Designing an antibody Fv against a DUF2634 domain-containing protein

How can one binder satisfy acidic side chains, exposed backbone and hydrophobic patches that lie side by side? This site on a DUF2634 domain-containing protein from Eubacteriales presents all three, spread over strands, loops and a stretch of helix. All structures and binding changes described here are computed predictions, with no laboratory measurement behind them.

Target sequence: MSISNINQFNWIDSFLSDISIRSNNVQMRIIAEESVTYKLSFIEYIALEYIGHWDESIIESIQADLQGELIEKALSEVKKNYLDTEIPFCEKHIYDTWIQVNIKISDGGEVKVVCKDITIEVTSE

Starting Fv: VH: EVQLVESGGGLVQPGGSLRLSCAASGFTSTVNITHWVRQAPGKGLEWVASINTNSGNTYYADSVKGRFTISADTSKNTAYLQMNSLRAEDTAVYYCARLDVTITGNSITRTRYWGQGTLVTVSS VL: DIQMTQSPSSLSASVGDRVTITCRASQDIRRRLAWYQQKPGKAPKLLIYSASTLQSGVPSRFSGSRSGTDFTLTISSLQPEDFATYYCQQSHPRKPMWTFGQGTKVEIK

In silico complex, binder last:
């Protein structure tokens, strides 16, 4: 499970270079020392929050948890949208285990994602 | 087994040229960054040059700019250091180093591998 | 250019001693500092990267810390196998470019 990979790794002073938002996934590129690039894919996301962007984002920490305030908020909106639009929404999706990922940026910015799964790839730029 | 093997060192006169090789084997990571670091006899470590093989970008210490050229052949998993206009102060053991990054279900592991070095002697 | 001033240049200590080695950067490098150990006739061995992250397989008696532009390698209880030369190494923020400190030779009394 990628939560352990994320929580045990030292992300300090890496850069959040790109956020790519697709219909079902969010992808982020994080550039570490020596141009080592981590590609994080947040699978089946239901929330993305990015507050406090300043400049190129230097990462202070990344933490993933099975609990979080944005999980509750995001699921409330998903339930509301299902009921308001009458679009079928599988009950399994509402009761699935969700991951909240918090990316703290030096100088106060923060990115939060709520998703079902996380994958990590590594390359060099 | 992960290995880096340097070759191509030897004795050369000032103004001469040598090409060093750094052959890599057993690397599984898609990270492909190679460094050359040298150490003159009885002296400290000095970074010389680096290549990011994925981007093709090259980087040099000021002491070797214009004289040394780093390159790579991905089909042979080998990096090269072409050393021209050699000077007595280039006498050193030359090491190559490469980062391997492994992602498992439990951790991200970074390991820096080094070769055993190849001696370059520049003397009249 | 960033200069790394490493001190002391040499020290002697007894087994069991706490040993501290310092590197000072000429300007802010955040946490982009590594510590290497080198024994005679061998290639350098990475001990610590990102100022304080212990490399896998390195004994826990080694630790690194940062205070501003001052970086410290600490060996909490010196062992006979820790006789070696230690180097700090700074990395450029975005490029694979390095600068080494001058080295510290640790000798066992």
């Amino acid at each position: 499970m990628s939560i352990s990979n994320i929580n045990q790794f030292n992300w300090i002073d890496s850069f959040l270079s790109d956020i790519s938002i697709r219909s079902n996934n969010v992808q982020m590129r994080i550039i570490a020392e020596e141009s080592v690039t981590y590609k994080l894919s947040f699978i089946e996301y239901i929330a993305l929050e990015y507050i406090g962007h300043w400049d190129e984002s230097i990462i202070e920490s990344i933490q993933a948890d099975l609990q979080g305030e944005l999980i509750e908020k995001a699921l409330s909106e998903v339930k509301k949208n299902y009921l308001d639009t009458e679009i079928p929404f599988c009950e399994k999706h509402i009761y699935d285990t969700w991951i909240q990922v918090n990316i703290k940026i030096s100088d106060g910015g923060e990115v939060k994602v709520v998703c079902k799964d996380i994958t990590i790839e590594v390359t060099s730029e | 087994e992960v290995q880096l093997v340097e070759s191509g060192g030897g004795l050369v006169q000032p103004g001469g040229s040598l090409r060093l090789s750094c052959a890599a084997s057993g690397f599984t990571s898609t990270v492909n960054i190679t460094h050359w670091v040298r150490q003159a006899p009885g002296k400290g470590l000095e970074w010389v040059a680096s290549i990011n093989t994925n981007s093709g970008n090259t980087y040099y210490a000021d002491s070797v700019k214009g004289r040394f050229t780093i390159s790579a052949d991905t089909s042979k998993n080998t990096a090269y250091l072409q050393m021209n206009s050699l000077r007595a102060e280039d006498t050193a053991v030359y090491y190559c180093a490469r980062l391997d990054v492994t992602i498992t279900g439990n951790s991200i592991t970074r390991t820096r591998y080094w070769g055993q070095g190849t001696l370059v002697t520049v003397s009249s | 250019d960033i200069q790394m001033t490493q001190s002391p240049s040499s020290l002697s200590a007894s087994v069991g001693d706490r040993v501290t080695i310092t590197c000072r950067a000429s300007q802010d490098i955040r946490r982009r500092l590594a510590w290497y150990q080198q024994k005679p006739g061998k290639a350098p061995k990475l001990l610590i990267y990102s100022a304080s992250t212990l490399q896998s397989g390195v004994p826990s008696r080694f630790s690194g810390s940062r205070s501003g532009t001052d970086f410290t390698l600490t060996i909490s209880s010196l062992q006979p196998e820790d006789f070696a030369t230690y180097y700090c190494q700074q990395s450029h923020p975005r490029k694979p470019m390095w600068t080494f400190g001058q080295g510290t030779k640790v000798e066992i009394k």

Binder residues are marked HC (heavy chain) or LC (light chain), and unmarked residues are the target's. Numbering is sequential along each chain.

What comes of pairing HC I33V with HC N54Q? In CDR-H1, HC Ile33 rests against Glu34, Ser35 and Ser124, while HC Asn54 in CDR-H2 hydrogen-bonds to Thr123 and Ser124. The variant is a much poorer predicted binder than the starting design, which remains the current lead. No reliable pose emerges, and the shorter hydrophobic side chain, the longer amide or both could be responsible.

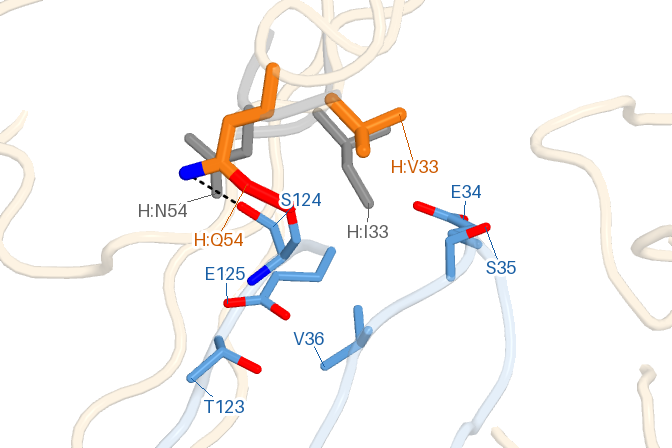
HC I33V and HC N54Q near Glu34, Ser35, Thr123 and Ser124, with old side chains gray, new ones orange and target residues blue. Dashes in these pictures mark polar contacts in a single prediction; the text follows the consensus of the predictions, so the two can differ.

How does lysine compare with arginine in HC R112K and LC R30K? HC Arg112 in CDR-H3 forms a salt bridge with Glu34, and LC Arg30 in CDR-L1 forms one with Asp13 while touching Ile58. This pair gives a poorer predicted binder that cannot be placed with confidence. Lysine keeps the charge, so arginine's reach or hydrogen-bonding geometry may matter at one or both positions.

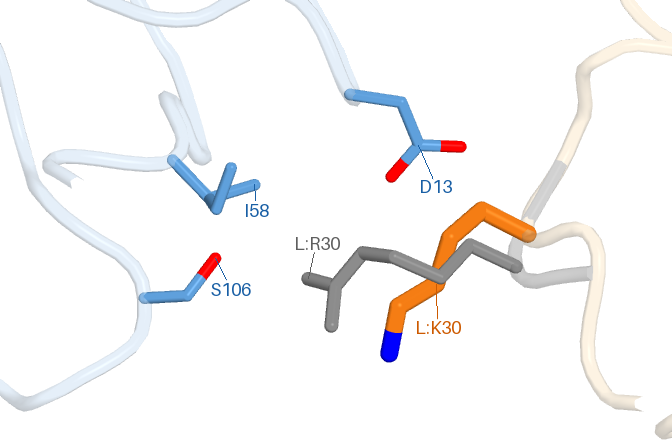
LC R30K beside Asp13, Ile58 and Ser106.

What does HC I103V do in CDR-H3, where the isoleucine lies along Ile120, Glu121 and Val122? It yields a better predicted binder and becomes the current lead. Valine keeps Ile120 and Val122 but leaves Glu121, and nearby loop residues lose backbone hydrogen bonds to Ser4 and Asn5. The smaller side chain may sit more comfortably on the strand, though the contacts alone do not explain the gain.

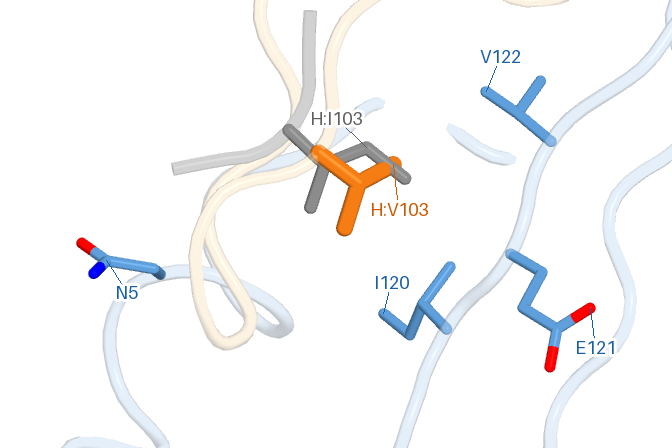
HC I103V with Asn5, Ile120, Glu121 and Val122.

And HC V31S together with LC R94H? HC Val31 in CDR-H1 contacts Val36, Val122 and Thr123. LC Arg94 in CDR-L3 leans on Phe15, and its backbone hydrogen-bonds to Ser35. The result is a far poorer predicted binder, without a trustworthy pose. Serine may suit the nonpolar patch badly, but its effect cannot be separated from the histidine's.

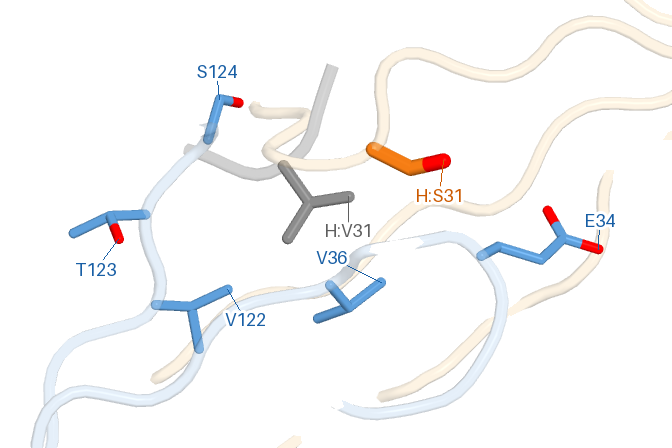
HC V31S near Val36, Val122 and Thr123.

What happens with HC N106G and LC R94P? HC Asn106 in CDR-H3 shares a backbone hydrogen bond with Ile6, and LC Arg94 meets Phe15 and Ser35. This variant is a poorer predicted binder than the current lead. Glycine only grazes Met1 and Asn5, while proline holds Ser35 through its backbone but loses Phe15. Altered flexibility in either loop might outweigh the polar contacts gained elsewhere.

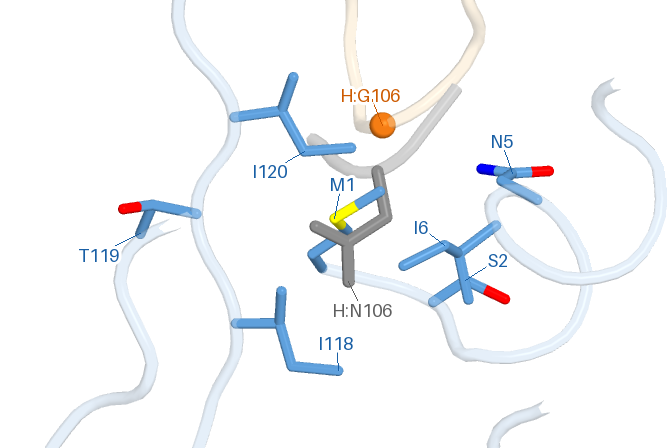
HC N106G among Met1, Asn5, Ile6 and Ile120.

How do HC N52T and HC I108Y fare together? HC Asn52 in CDR-H2 hydrogen-bonds to Ser124, and HC Ile108 in CDR-H3 nestles among Phe9, Trp11, Tyr38 and Ile120. They make a much poorer predicted binder, and its placement is uncertain. Tyrosine may crowd the aromatic cluster, or threonine may fall short of Ser124.

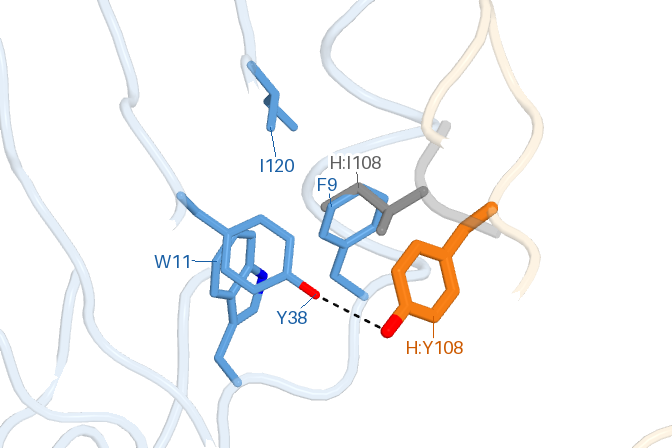
HC I108Y with Phe9, Trp11, Tyr38 and Ile120.

What is the effect of HC R112H, at the arginine that pairs with Glu34? Predicted binding is essentially unchanged, and the current lead stays. Histidine hydrogen-bonds to Glu34, while elsewhere some packing is gained and HC Asn54 loses hydrogen bonds. A polar partner for Glu34 seems sufficient here, even without a salt bridge.

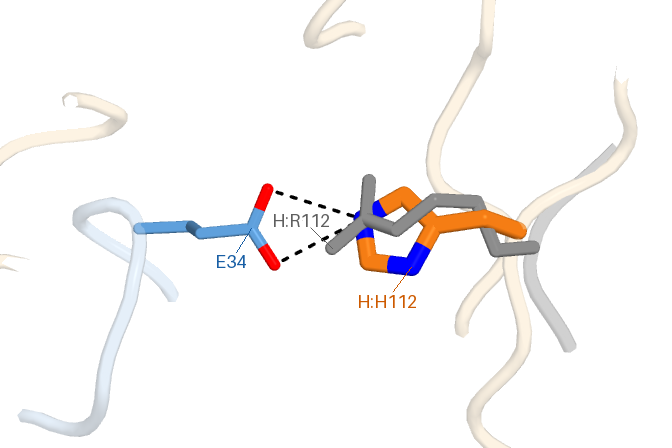
HC R112H next to Glu34.

What if HC V101I is combined with HC V103I? Both CDR-H3 valines touch Val122, with HC Val101 also reaching Tyr38 and HC Val103 reaching Ile120. A poorer predicted binder results. HC Ile101 trades Tyr38 for Val36, HC Ile103 regains Glu121, and HC Ile108 slips off Tyr38 and Ile120. Extra bulk may displace the loop, but HC V103I undoes an earlier gain, so HC V101I need not be harmful itself.

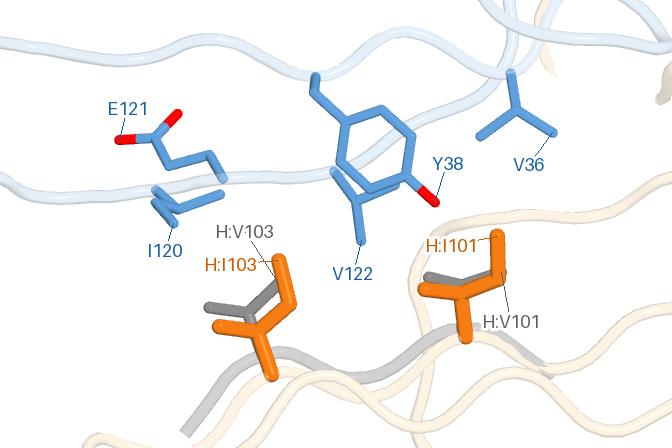
HC V101I and HC V103I against Val36, Tyr38, Ile120 and Val122.

How does HC I108F alone affect the meeting with Phe9, Trp11, Tyr38 and Ile120? The variant is a far poorer predicted binder. Of those partners, phenylalanine retains only Phe9, and HC Val101 also loses Tyr38. Taken with the tyrosine variant, this suggests that the cluster accommodates a branched aliphatic side chain more readily than a rigid ring.

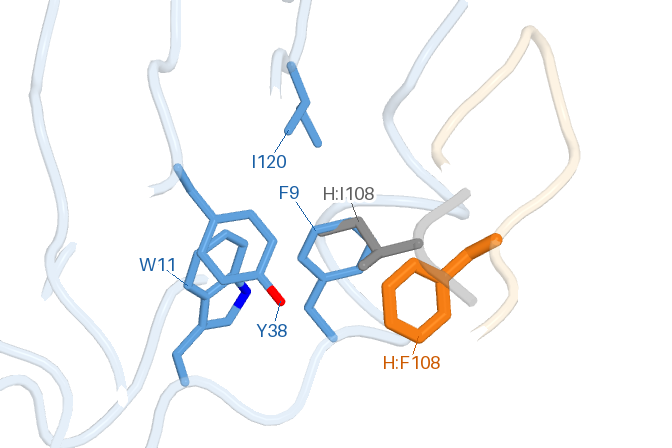
HC I108F beside Phe9, Trp11, Tyr38 and Ile120.

What about HC S107A with LC S50T? HC Ser107 in CDR-H3 sits against Asn5, and LC Ser50 in CDR-L2 just brushes Asn10. This is a better predicted binder, and both edits enter the current lead. Alanine stays on Asn5, and threonine skims Asn10, Ile12 and Glu33. The backbone of HC Gly105 now hydrogen-bonds to Asn5, and HC Asn106 packs against Ile6. CDR-H3 may be better seated, although neither edit can be credited alone.

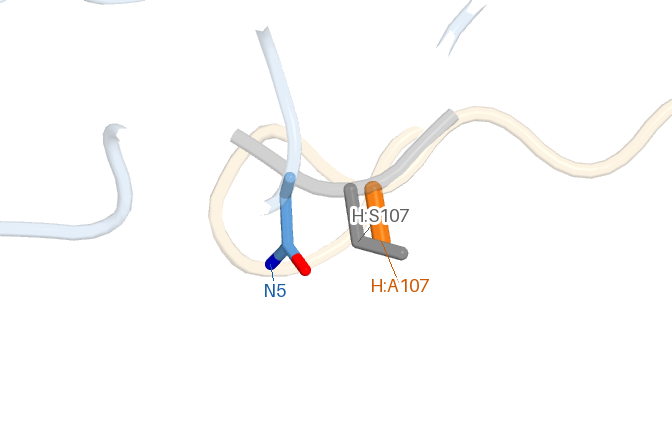
HC S107A next to Asn5.

Where does HC N106T take the design? In the current lead, HC Asn106 contacts Ser2, Ile6 and Ile120 and hydrogen-bonds to the backbone of Ile118 and Ile120. The edit produces a better predicted binder and is carried forward. Threonine itself makes only glancing contact with Ser4, Asn5 and Gln8. However, the backbones of HC Thr104 and HC Ile108 gain hydrogen bonds to Asn5 and Gln8, respectively, and HC Ile108 trades Ile120 for Asn5. The benefit probably lies in how the whole loop settles against the helix.

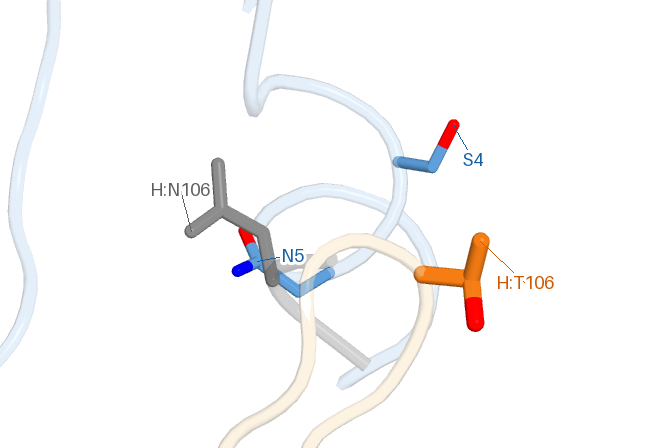
HC N106T near Ser4 and Asn5, with the old binder laid onto the new pose.

What follows from LC R30Y, where arginine pairs with Asp13 and touches Ile58? The variant is a much poorer predicted binder. Tyrosine packs against Asp13, Phe15 and Ile58 and hydrogen-bonds to Glu56, but the salt bridge is gone. The pose shifts, costing HC Thr30 its hydrogen bond to Val122 and HC Val31 its hold on Val36 and Thr123. The new local contacts apparently cannot make up for these losses.

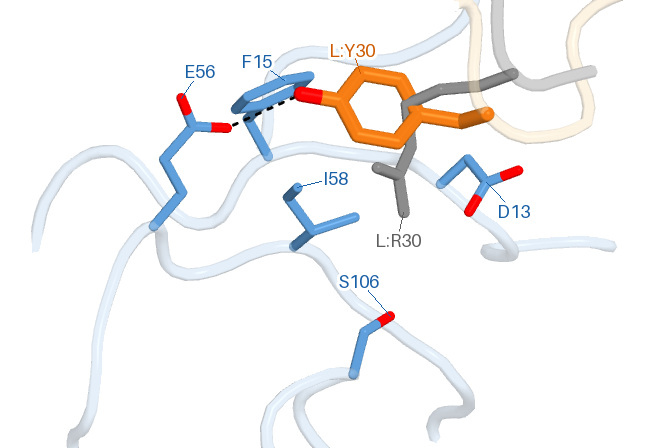
LC R30Y with Asp13, Phe15, Glu56 and Ile58.

How does the site respond to HC V31Q, at the valine resting on Val36 and Thr123? A far poorer predicted binder emerges, with no dependable pose to inspect. Glutamine is longer and more polar, and as with serine, the likely problem is the loss of a compact nonpolar contact.

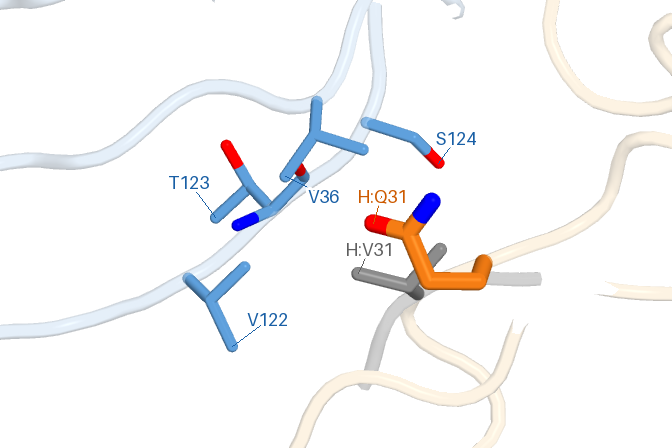
HC V31Q near Val36, Val122, Thr123 and Ser124.

What does HC V31A do alongside LC R30Y? The valine contacts Val36 and Thr123, and the arginine Asp13 and Ile58. Compared with the current lead, this is a poorer predicted binder. The pose shifts, alanine scarcely reaches Val122, and tyrosine again meets Asp13, Phe15, Glu56 and Ile58. The drop is smaller than with LC R30Y alone, for reasons the contacts leave unclear.

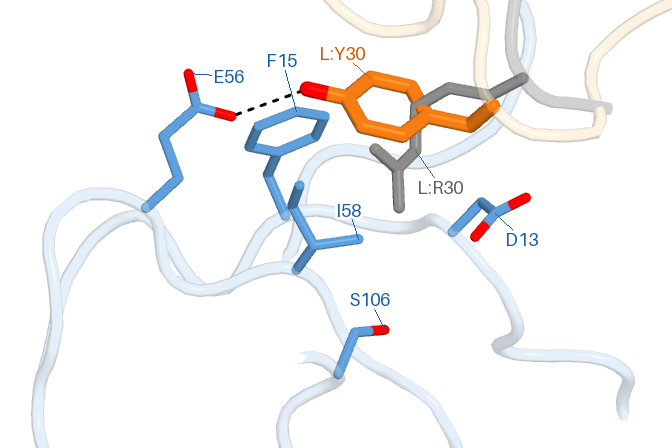
LC R30Y among Asp13, Phe15, Glu56, Ile58 and Ser106.

What of HC T30S in CDR-H1, where threonine hydrogen-bonds to the backbone of Val122? It is a comparable predicted binder, so the current lead is retained. Serine gives up that bond and rests on Thr123, suggesting that the bond is dispensable or that the new contact offsets it.

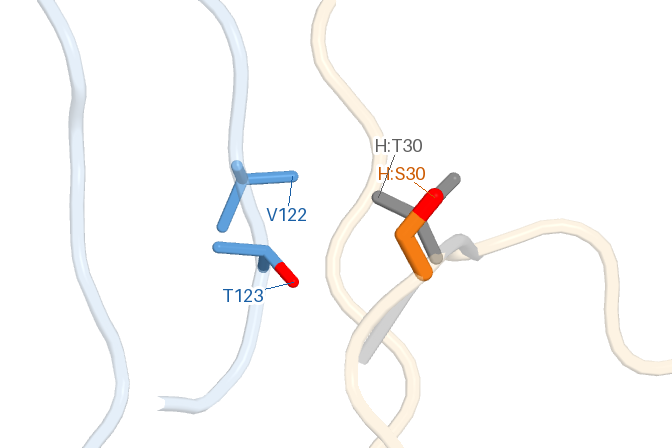
HC T30S beside Val122 and Thr123.

Which design is best overall? It carries HC I103V, HC N106T, HC S107A and LC S50T, and it is a far better predicted binder than the start, with a confidently modelled interface.

Final Fv: VH: EVQLVESGGGLVQPGGSLRLSCAASGFTSTVNITHWVRQAPGKGLEWVASINTNSGNTYYADSVKGRFTISADTSKNTAYLQMNSLRAEDTAVYYCARLDVTVTGTAITRTRYWGQGTLVTVSS VL: DIQMTQSPSSLSASVGDRVTITCRASQDIRRRLAWYQQKPGKAPKLLIYTASTLQSGVPSRFSGSRSGTDFTLTISSLQPEDFATYYCQQSHPRKPMWTFGQGTKVEIK

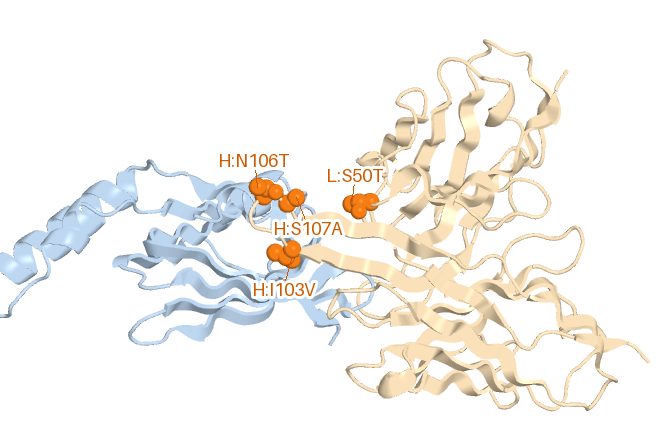
The final complex, with the target pale blue, the binder pale orange and side chains that differ from the start as orange spheres.

So what does this target want from a binder? The predictions favor branched aliphatic side chains on its hydrophobic surfaces: HC Val31 on Val36, HC Val101 and HC Val103 around Val122, and HC Ile108 among Phe9, Trp11 and Tyr38. Beside the helix they favor HC Thr106, with neighboring backbone bonded to Asn5 and Gln8, while HC Ala107 is supported only together with LC Thr50.

At the acidic residues, the favored design pairs LC Arg30 with Asp13 and offers Glu34 a polar partner at HC 112, where arginine and histidine do about equally well. It also keeps HC His35 bonded to Glu34 and HC Asn52 and HC Asn54 bonded to Ser124, though none is tested alone. The predictions argue against aromatic rings at HC 108, polar side chains at HC 31, extra bulk at HC 103 and tyrosine at LC 30, even when a larger residue adds contacts of its own.